Biochemist: The target is phosphoglycerate dehydrogenase, or possibly one domain of it: MAVSPPNNVILYVDGMYPDADLEKRIFGPEFEIVMTSRINSLADLTPEQRERVVGLLIWRVPGPGEELKKFPNLKGVVRMGVGYDIVDRKACAELGVGVMNVPDYGTAEVSEQAISMTLALRRGLLFYHYDRFRGVIDRPRSNPDRPVHQGELDWRVVEDPVIRRMSVQTFGILGLGRIGTASALKAKAFGFRVIFYDPYVPNGFDRAIGVERYRDLDAFLRECDVLSLHCNLNPETRGIIGAREFHLLKKNAIFINTSRGPTYDIEALYDALKDGHLSGAGLDVLPVEPPKAPYPRLVQAYKDGEEWLNGKVIITPHAAYYSPEAYDDIRLKSAETMRAFFSPQQQNVIPPNAL

The starting design is an 86-residue minibinder: DEYYEALLQEYIQFFEEVVEAFSVAQLRRFAFYMFEDDDLDEEERRLAQELADVFENTDDPEEIHRQFKRIFRRYARHQHEKARRR

Backbone model:
């Protein structure tokens, strides 16, 4: 050890792993791996915990510029996932700090979640699951005059606008990147007419994979029986689906969002569901995560089990990325990405000159 | 504005993976679809000719893939920059 210890700490703050064995192998002896318990904010760290840190790995703990500047030797941040909106990239550029992500760890899982929520809603699974054994769903039945005999379960189909055959519907994808493409191909396999809106997809890709391109957002929205968001959060996509956009969707459309909470107006979604324009929604993301009281109206109604909402809404806790396979992949790929940052073979780095 | 270059890099990485999985026949069809519009700009016409030359002058599938990816990267950047300016 020199007279002063080297600045060589790689810091994990989300409390994800019981040991650092994998990371120690990947980084080698020249780096010290430090993993805290899960913290709520970078402000929870002491100056001593920040001083020697050169690399910071963030899963869900936010990285605002005001906290990142308190790391005197920080060189790089890896966001342990696809989206990097929780890291203040402008501040990082001003500080000379590289920002990286892991774009390819959860493509299968997130597309599976989007399709799963679509199918669960469109096949009435929530109605039948709760109705048959819980008595929760009071909806019209296929044979309303037939009594349910004493001691029998109600064995009739539910008639609700959310229940539709896949092949008579248009599945609209907003954002045709890795996850959007995977969702498009899965939806196509289920018999949907698949359309997308993404101004940044090069010509020809739509024809190569067999989906229909729309170049006008409003025209795209008017065709959707299902709208699934797969776009990044940025200035163009913040609030991209609000009250006006929800009402452009076809009557009885469903809204699916596995991307980011700030891409839609959750109060407008409540109104569109309540007034009957939308027949359902599947949400893996909320405007504030974890949600806190006072909750958005939709979240409160969902929590309270309000009758009008039963069977129409699925909320999952930003879990679409998760499988054991994806969890292993994010660990390995995050460490590899950070290690590569300190070598000539950098990967997944946001170019500094783009700022 | 800084997010446009990051988005381009993400799309290029993804599209190259897709191209890697294509047969030569699928690459020819993709090239046809890339350039079928009748109002191509000068850069698009040049890239179309470069790809036509590859398909005419190269019969090694690995070399075709390598050349296609190189030309496709330039095409994708051009298309992305056009979308950004709108």
């Amino acid at each position: 050890m020199a007279v002063s210890p080297p600045n060589n700490v790689i810091l994990y703050v989300d409390g994800m792993y019981p040991d650092a064995d994998l990371e120690k192998r990947i980084f080698g002896p020249e780096f010290e791996i430090v993993m805290t318990s899960r913290i709520n904010s970078l402000a929870d760290l002491t100056p001593e915990q920040r001083e020697r840190v050169v690399g910071l790995l963030i899963w869900r703990v936010p990285g605002p510029g005001e906290e990142l500047k308190k790391f005197p030797n920080l060189k790089g941040v890896v966001r342990m996932g696809v989206g990097y909106d929780i890291v203040d990239r402008k501040a990082c550029a001003e500080l000379g700090v590289g920002v990286m992500n892991v774009p390819d760890y959860g493509t299968a899982e997130v597309s599976e979640q989007a399709i799963s929520m679509t199918l669960a809603l469109r096949r009435g699974l929530l109605f039948y699951h709760y109705d048959r054994f819980r008595g929760v769903i009071d909806r019209p039945r296929s044979n309303p005059d037939r009594p349910v005999h004493q001691g029998e379960l109600d064995w009739r189909v539910v008639e609700d606008p959310v229940i539709r055959r896949m092949s008579v519907q248009t599945f609209g994808i907003l954002g045709l990147g890795r996850i959007g493409t995977a969702s498009a191909l899965k939806a196509k396999a289920f018999g949907f007419r698949v359309i997308f809106y993404d101004p940044y997809v090069p010509n020809g890709f739509d024809r190569a994979i067999g989906v229909e391109r729309y170049r006008d957002l409003d025209a795209f929205l008017r065709e959707c029986d299902v709208l699934s968001l797969h776009c990044n959060l940025n200035p163009e996509t913040r609030g991209i689906i609000g009250a006006r956009e929800f009402h452009l969707l076809k009557k009885n459309a469903i809204f699916i969002n596995t991307s980011r909470g700030p891409t839609y107006d959750i109060e407008a979604l409540y109104d569109a569901l309540k007034d009957g324009h939308l027949s359902g929604a599947g949400l893996d993301v909320l405007p504030v995560e974890p949600p806190k009281a006072p909750y958005p109206r939709l979240v409160q109604a969902y929590k309270d089990g309000e009758e009008w909402l039963n069977g129409k809404v699925i909320i999952t806790p930003h879990a679409a990325y998760y499988s054991p396979e994806a969890y292993d992949d994010i660990r390995l790929k995050s460490a590899e990405t950070m290690r590569a940052f300190f070598s000539p073979q950098q990967q997944n780095v946001i170019p500094p000159n783009a700022l | 504005d800084e997010y446009y270059e990051a988005l381009l890099q993400e799309y290029i990485q993804f599209f190259e993976e897709v191209v890697e999985a294509f047969s030569v026949a699928q690459l020819r069809r993709f090239a046809f679809y890339m350039f079928e519009d009748d109002d191509l700009d000068e850069e698009e016409r040049r890239l179309a000719q470069e790809l036509a030359d590859v398909f005419e002058n190269t019969d090694d599938p690995e070399e075709i893939h390598r050349q296609f990816k190189r030309i496709f990267r330039r095409y994708a950047r051009h298309q992305h920059e056009k979308a950004r300016r709108r």

How does it sit?

Structural biologist: Its first helix runs past target Y200, F205 and R178. Helix 2 lies against target G204 to A208, and helix 4 meets target Y200 and P202. All structures and binding effects here are computed rather than measured, and may be mistaken.

Biochemist: Take the binder mutations in turn. What about L to F at position 7 and E to R at position 36?

Structural biologist: Binder L7 rests on target Y200, and E36 forms a salt bridge with target R207. Predicted binding is reduced. No reliable pose emerges, but an arginine facing R207 could be repelled.

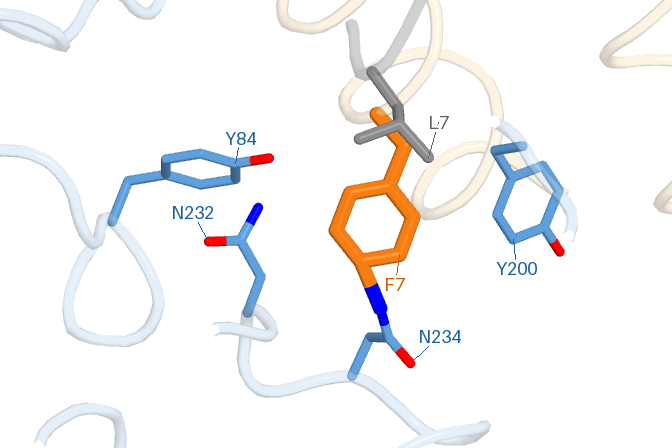
L to F at position 7, old side chain gray and new orange, with target Y200 and N234 in blue. Each close-up shows one of several predicted models, with close polar atoms joined by dashes; a bond that most other predictions lack is treated as absent in the text.

Biochemist: And E to S at position 5 with Y to S at position 11?

Structural biologist: Binder E5 touches target P351; Y11 nestles among target G177, Y200 and V201 and hydrogen-bonds to D198. Predicted affinity decreases sharply. This candidate's placement is uncertain, though serine may leave the tyrosine's space unfilled.

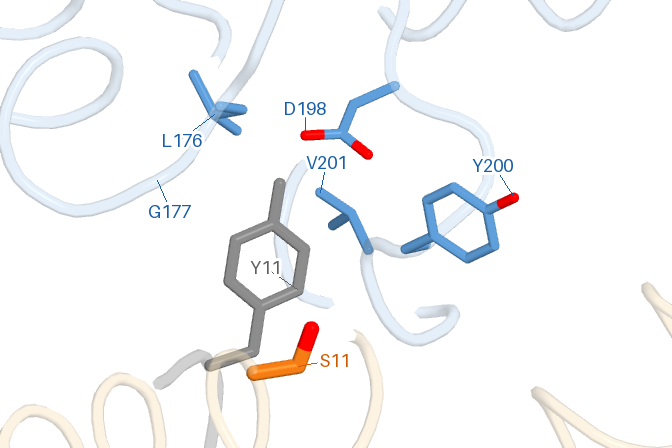
Y to S at position 11, with target G177, D198 and Y200.

Biochemist: F to L at position 30 and D to E at position 37?

Structural biologist: Binder F30 contacts target G204, F205 and A208, while loop residue D37 grazes target N203. The candidate outperforms the start in silico and becomes the working design. L30 retains only G204, but E37 forms a salt bridge with target R215. Glutamate's longer reach may help, although neither mutation is tested alone.

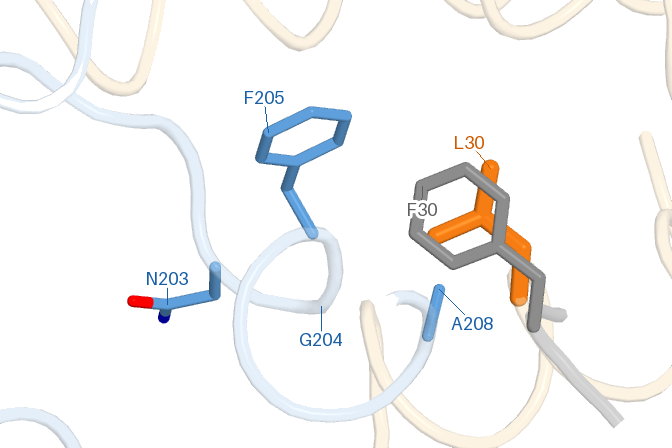
F to L at position 30, with target G204, F205 and A208.

Biochemist: How about E to S at position 10, F to L at position 14 and R to P at position 84?

Structural biologist: Binder E10 hydrogen-bonds to target Y84 and N232, F14 lies against target G177, R178, T181 and F205, and R84 skims target Y200. The predicted effect is strongly negative, with no dependable pose. Smaller side chains probably sacrifice hydrogen bonds and packing, and proline may fray helix 4.

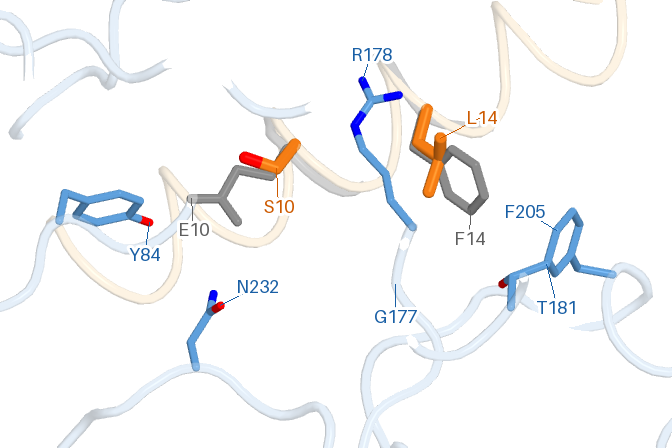
F to L at position 14 and E to S at position 10, overlaid on the earlier pose, with target Y84, F205 and N232.

Biochemist: F to Y at positions 15 and 72, plus F to V at position 32?

Structural biologist: Binder F15 contacts target V201, P202 and F205, F72 brushes P202, and F32 has no lasting target contact. Predicted binding is improved, so all three carry forward. Y15 keeps P202 and F205, Y72 grazes both, and V32 stays uninvolved. New hydrogen bonds elsewhere, from binder Q9 and E37 to target V349 and N203, may contribute.

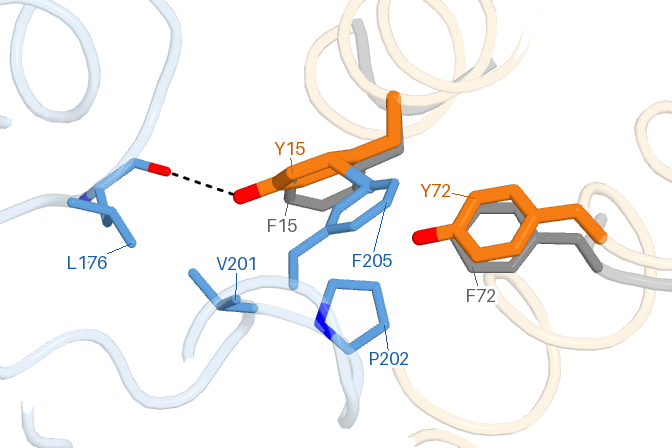
F to Y at positions 15 and 72, with target P202 and F205.

Biochemist: What of E to A at position 2 and F to W at position 22?

Structural biologist: Binder E2 touches target L355, and loop residue F22 touches target A208. Predicted affinity increases, and both join the working design. A2 meets target N353, while W22 spans target F205, A208 and I209. The larger ring plausibly covers this hydrophobic patch better.

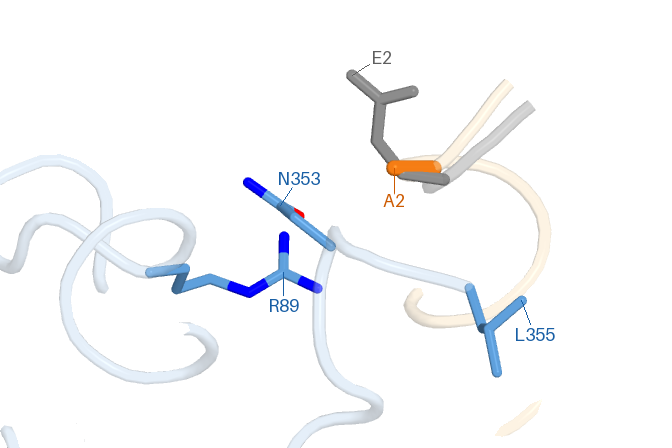
E to A at position 2, with target N353 and L355.

Biochemist: M to H at position 34 and Q to L at position 79?

Structural biologist: Binder M34 skims target N203 and G204; Q79 touches target P202 and hydrogen-bonds to N203's backbone. This candidate underperforms badly in silico. H34 now bonds to that backbone and L79 contacts target Y200 through P202, but binder Y4 loses its hydrogen bond to target E236. Removing glutamine's polar anchor may shift the binder.

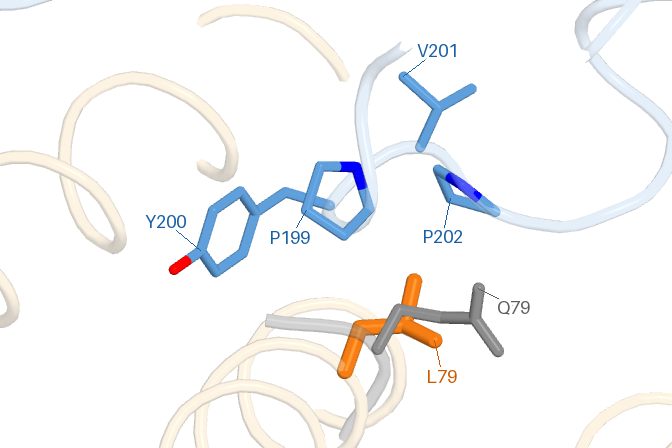
Q to L at position 79, the earlier binder overlaid on the new pose, with target Y200 and P202.

Biochemist: And Y to K at position 15 with R to I at position 84?

Structural biologist: Binder Y15 sits on target P202 and F205, while R84 hardly reaches target Y200. The pair is expected to reduce affinity greatly. K15 keeps only F205, I84 makes no stable contact, and binder F14 slips off F205. Flexible, charged lysine probably cannot replace a ring on this nonpolar surface.

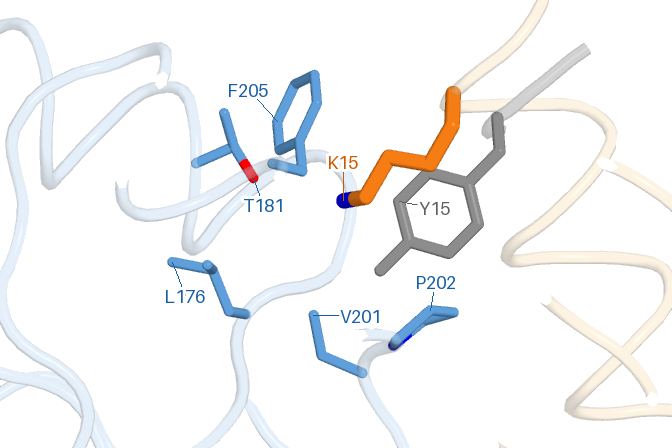
Y to K at position 15, with target P202 and F205.

Biochemist: E to L at position 5 and Y to Q at position 33?

Structural biologist: Binder E5 meets target P351, and Y33 covers target G204, R207 and A208. Predicted affinity decreases. L5 still meets P351, while Q33 makes hydrogen bonds with R207 and A208 but stops packing against A208. Those bonds may not repay losing the broad ring.

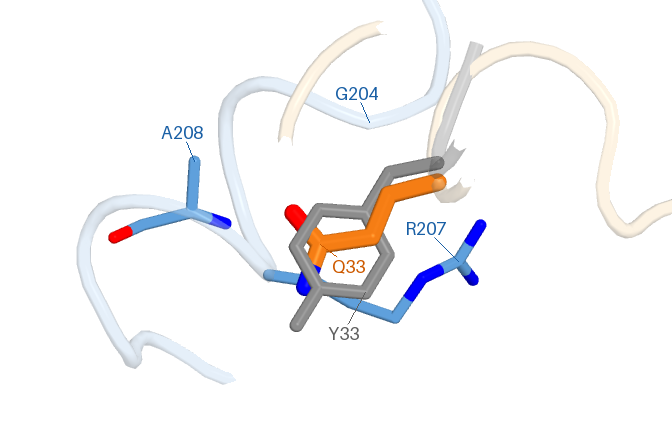
Y to Q at position 33, with target G204, R207 and A208.

Biochemist: In helix 4, A to V at position 76 and H to F at position 80?

Structural biologist: Binder A76 just reaches target P202, and H80 leans on target Y200. The predicted effect is positive, and both are kept. V76 now packs against P202, and F80 stays on Y200. Added hydrophobic surface likely suits both target rings.

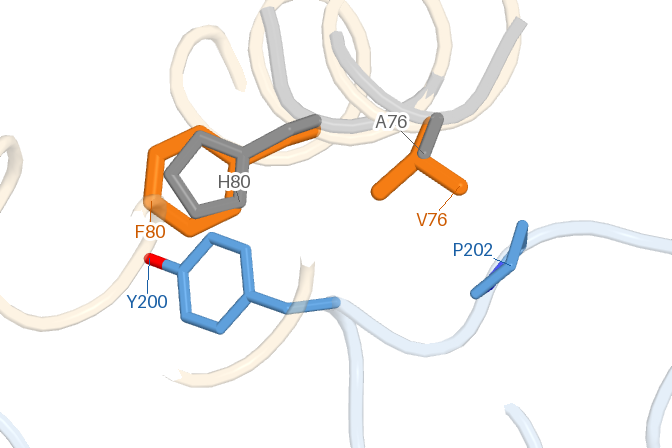
H to F at position 80 and A to V at position 76, with target Y200 and P202.

Biochemist: L to W at position 7 and L to N at position 40?

Structural biologist: Binder L7 contacts target Y200; loop residue L40 has no persistent target partner. Predicted binding is essentially unchanged, so neither is kept. W7 adds target N234 without evident benefit, and N40 remains uninvolved.

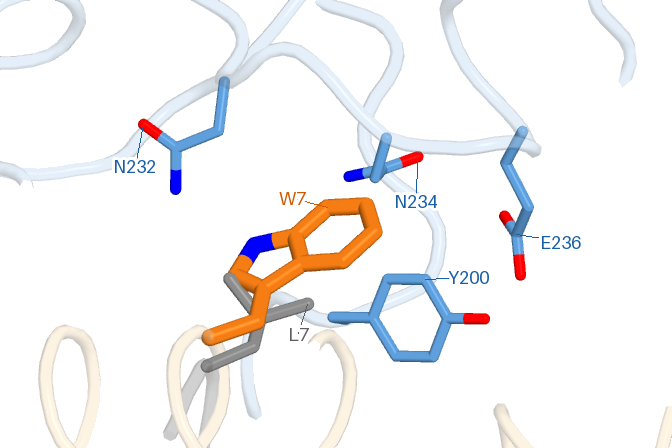
L to W at position 7, with target Y200 and N234.

Biochemist: What about Y to M at position 11 and Q to P at position 13?

Structural biologist: Binder Y11 hydrogen-bonds to target D198 and touches Y200; Q13 only brushes the target, including R178. Predicted affinity holds about level, and the working design stands. M11 keeps Y200, suggesting that packing can suffice without the hydrogen bond. P13 grazes R178; the contacts don't explain why a helical proline is tolerated.

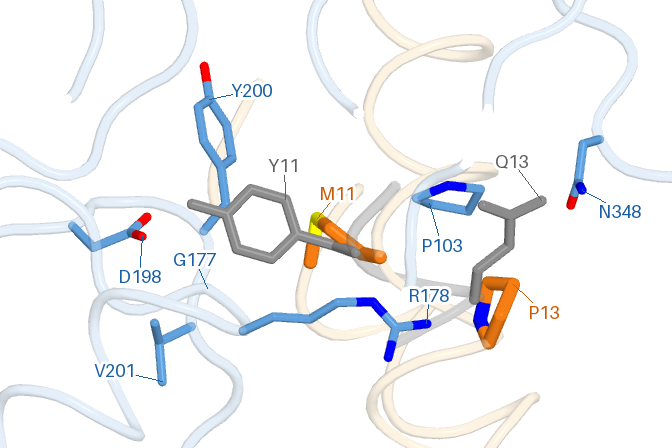
Y to M at position 11 and Q to P at position 13, with target R178, D198 and Y200.

Biochemist: L to W at position 7 again, with A to Q at position 21 and E to D at position 44?

Structural biologist: Of these binder residues, only L7 steadily touches the target, at Y200. The predicted effect is neutral, and nothing carries forward. W7 again reaches target N234, while Q21 and D44 gain no partners. Extra bulk at position 7 seems tolerable but unrewarded.

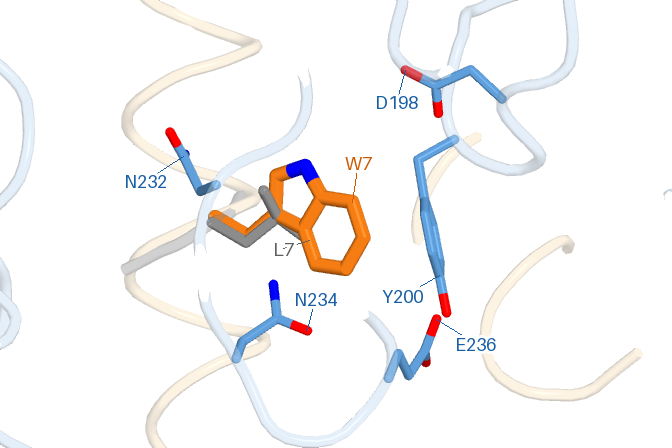
L to W at position 7, with target Y200, N232 and N234.

Biochemist: Y to N at positions 11 and 75, with V to Y at position 76?

Structural biologist: Binder Y11 engages target D198 and Y200, while Y75 and V76 press on target P202. The candidate underperforms in silico. N11 scarcely reaches Y200 and N75 loses contact, though Y76 keeps P202 and bonds to Y200's backbone. Like serine, asparagine may be too short and polar for position 11.

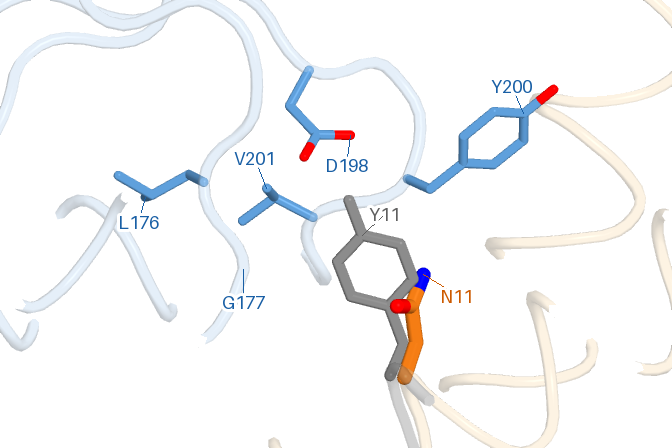
Y to N at position 11, with target D198 and Y200.

Biochemist: And F to W at position 14 with E to R at position 17?

Structural biologist: Binder F14 contacts target G177, R178, T181 and F205; E17 pairs with target R178 but sits near the like-charged target D104. Predicted binding is greatly reduced. W14 loses F205, and R17 pairs with D104 instead. Poorer ring fit or a positive charge near R178 could be responsible.

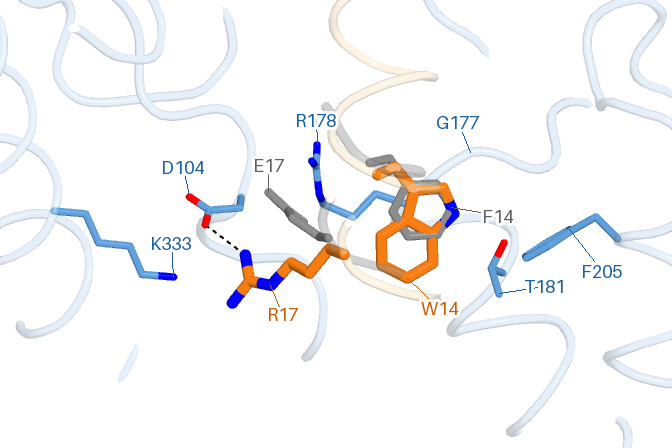
F to W at position 14 and E to R at position 17, with target D104, R178 and F205.

Biochemist: Which design comes out best?

Structural biologist: The working design that gained V76 and F80, which also carries A2, Y15, W22, L30, V32, E37 and Y72. It far outperforms the start in silico, with a confidently modelled interface: DAYYEALLQEYIQFYEEVVEAWSVAQLRRLAVYMFEEDDLDEEERRLAQELADVFENTDDPEEIHRQFKRIYRRYVRHQFEKARRR

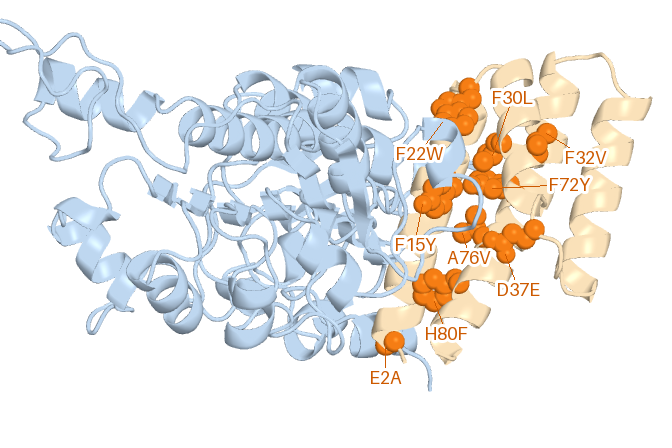
The final complex, target pale blue and binder pale orange, with mutated side chains as orange spheres.

Biochemist: So what does this target want from a binder?

Structural biologist: Mutations come in groups, so individual roles are inferred. The predictions favor hydrophobic coverage of target Y200, P202, F205 and A208: aromatic rings at binder positions 14, 15, 22, 33, 75 and 80, valine at 76, and tyrosine or methionine at 11. Around that core, they favor binder glutamates at 17 and 36 facing target R178 and R207, and hydrogen bonds from binder E10 and Q79 to target N232 and N203. They disfavor reversing those two salt-bridging charges, short polar residues at 11, lysine at 15, and resizing the phenylalanine at 14.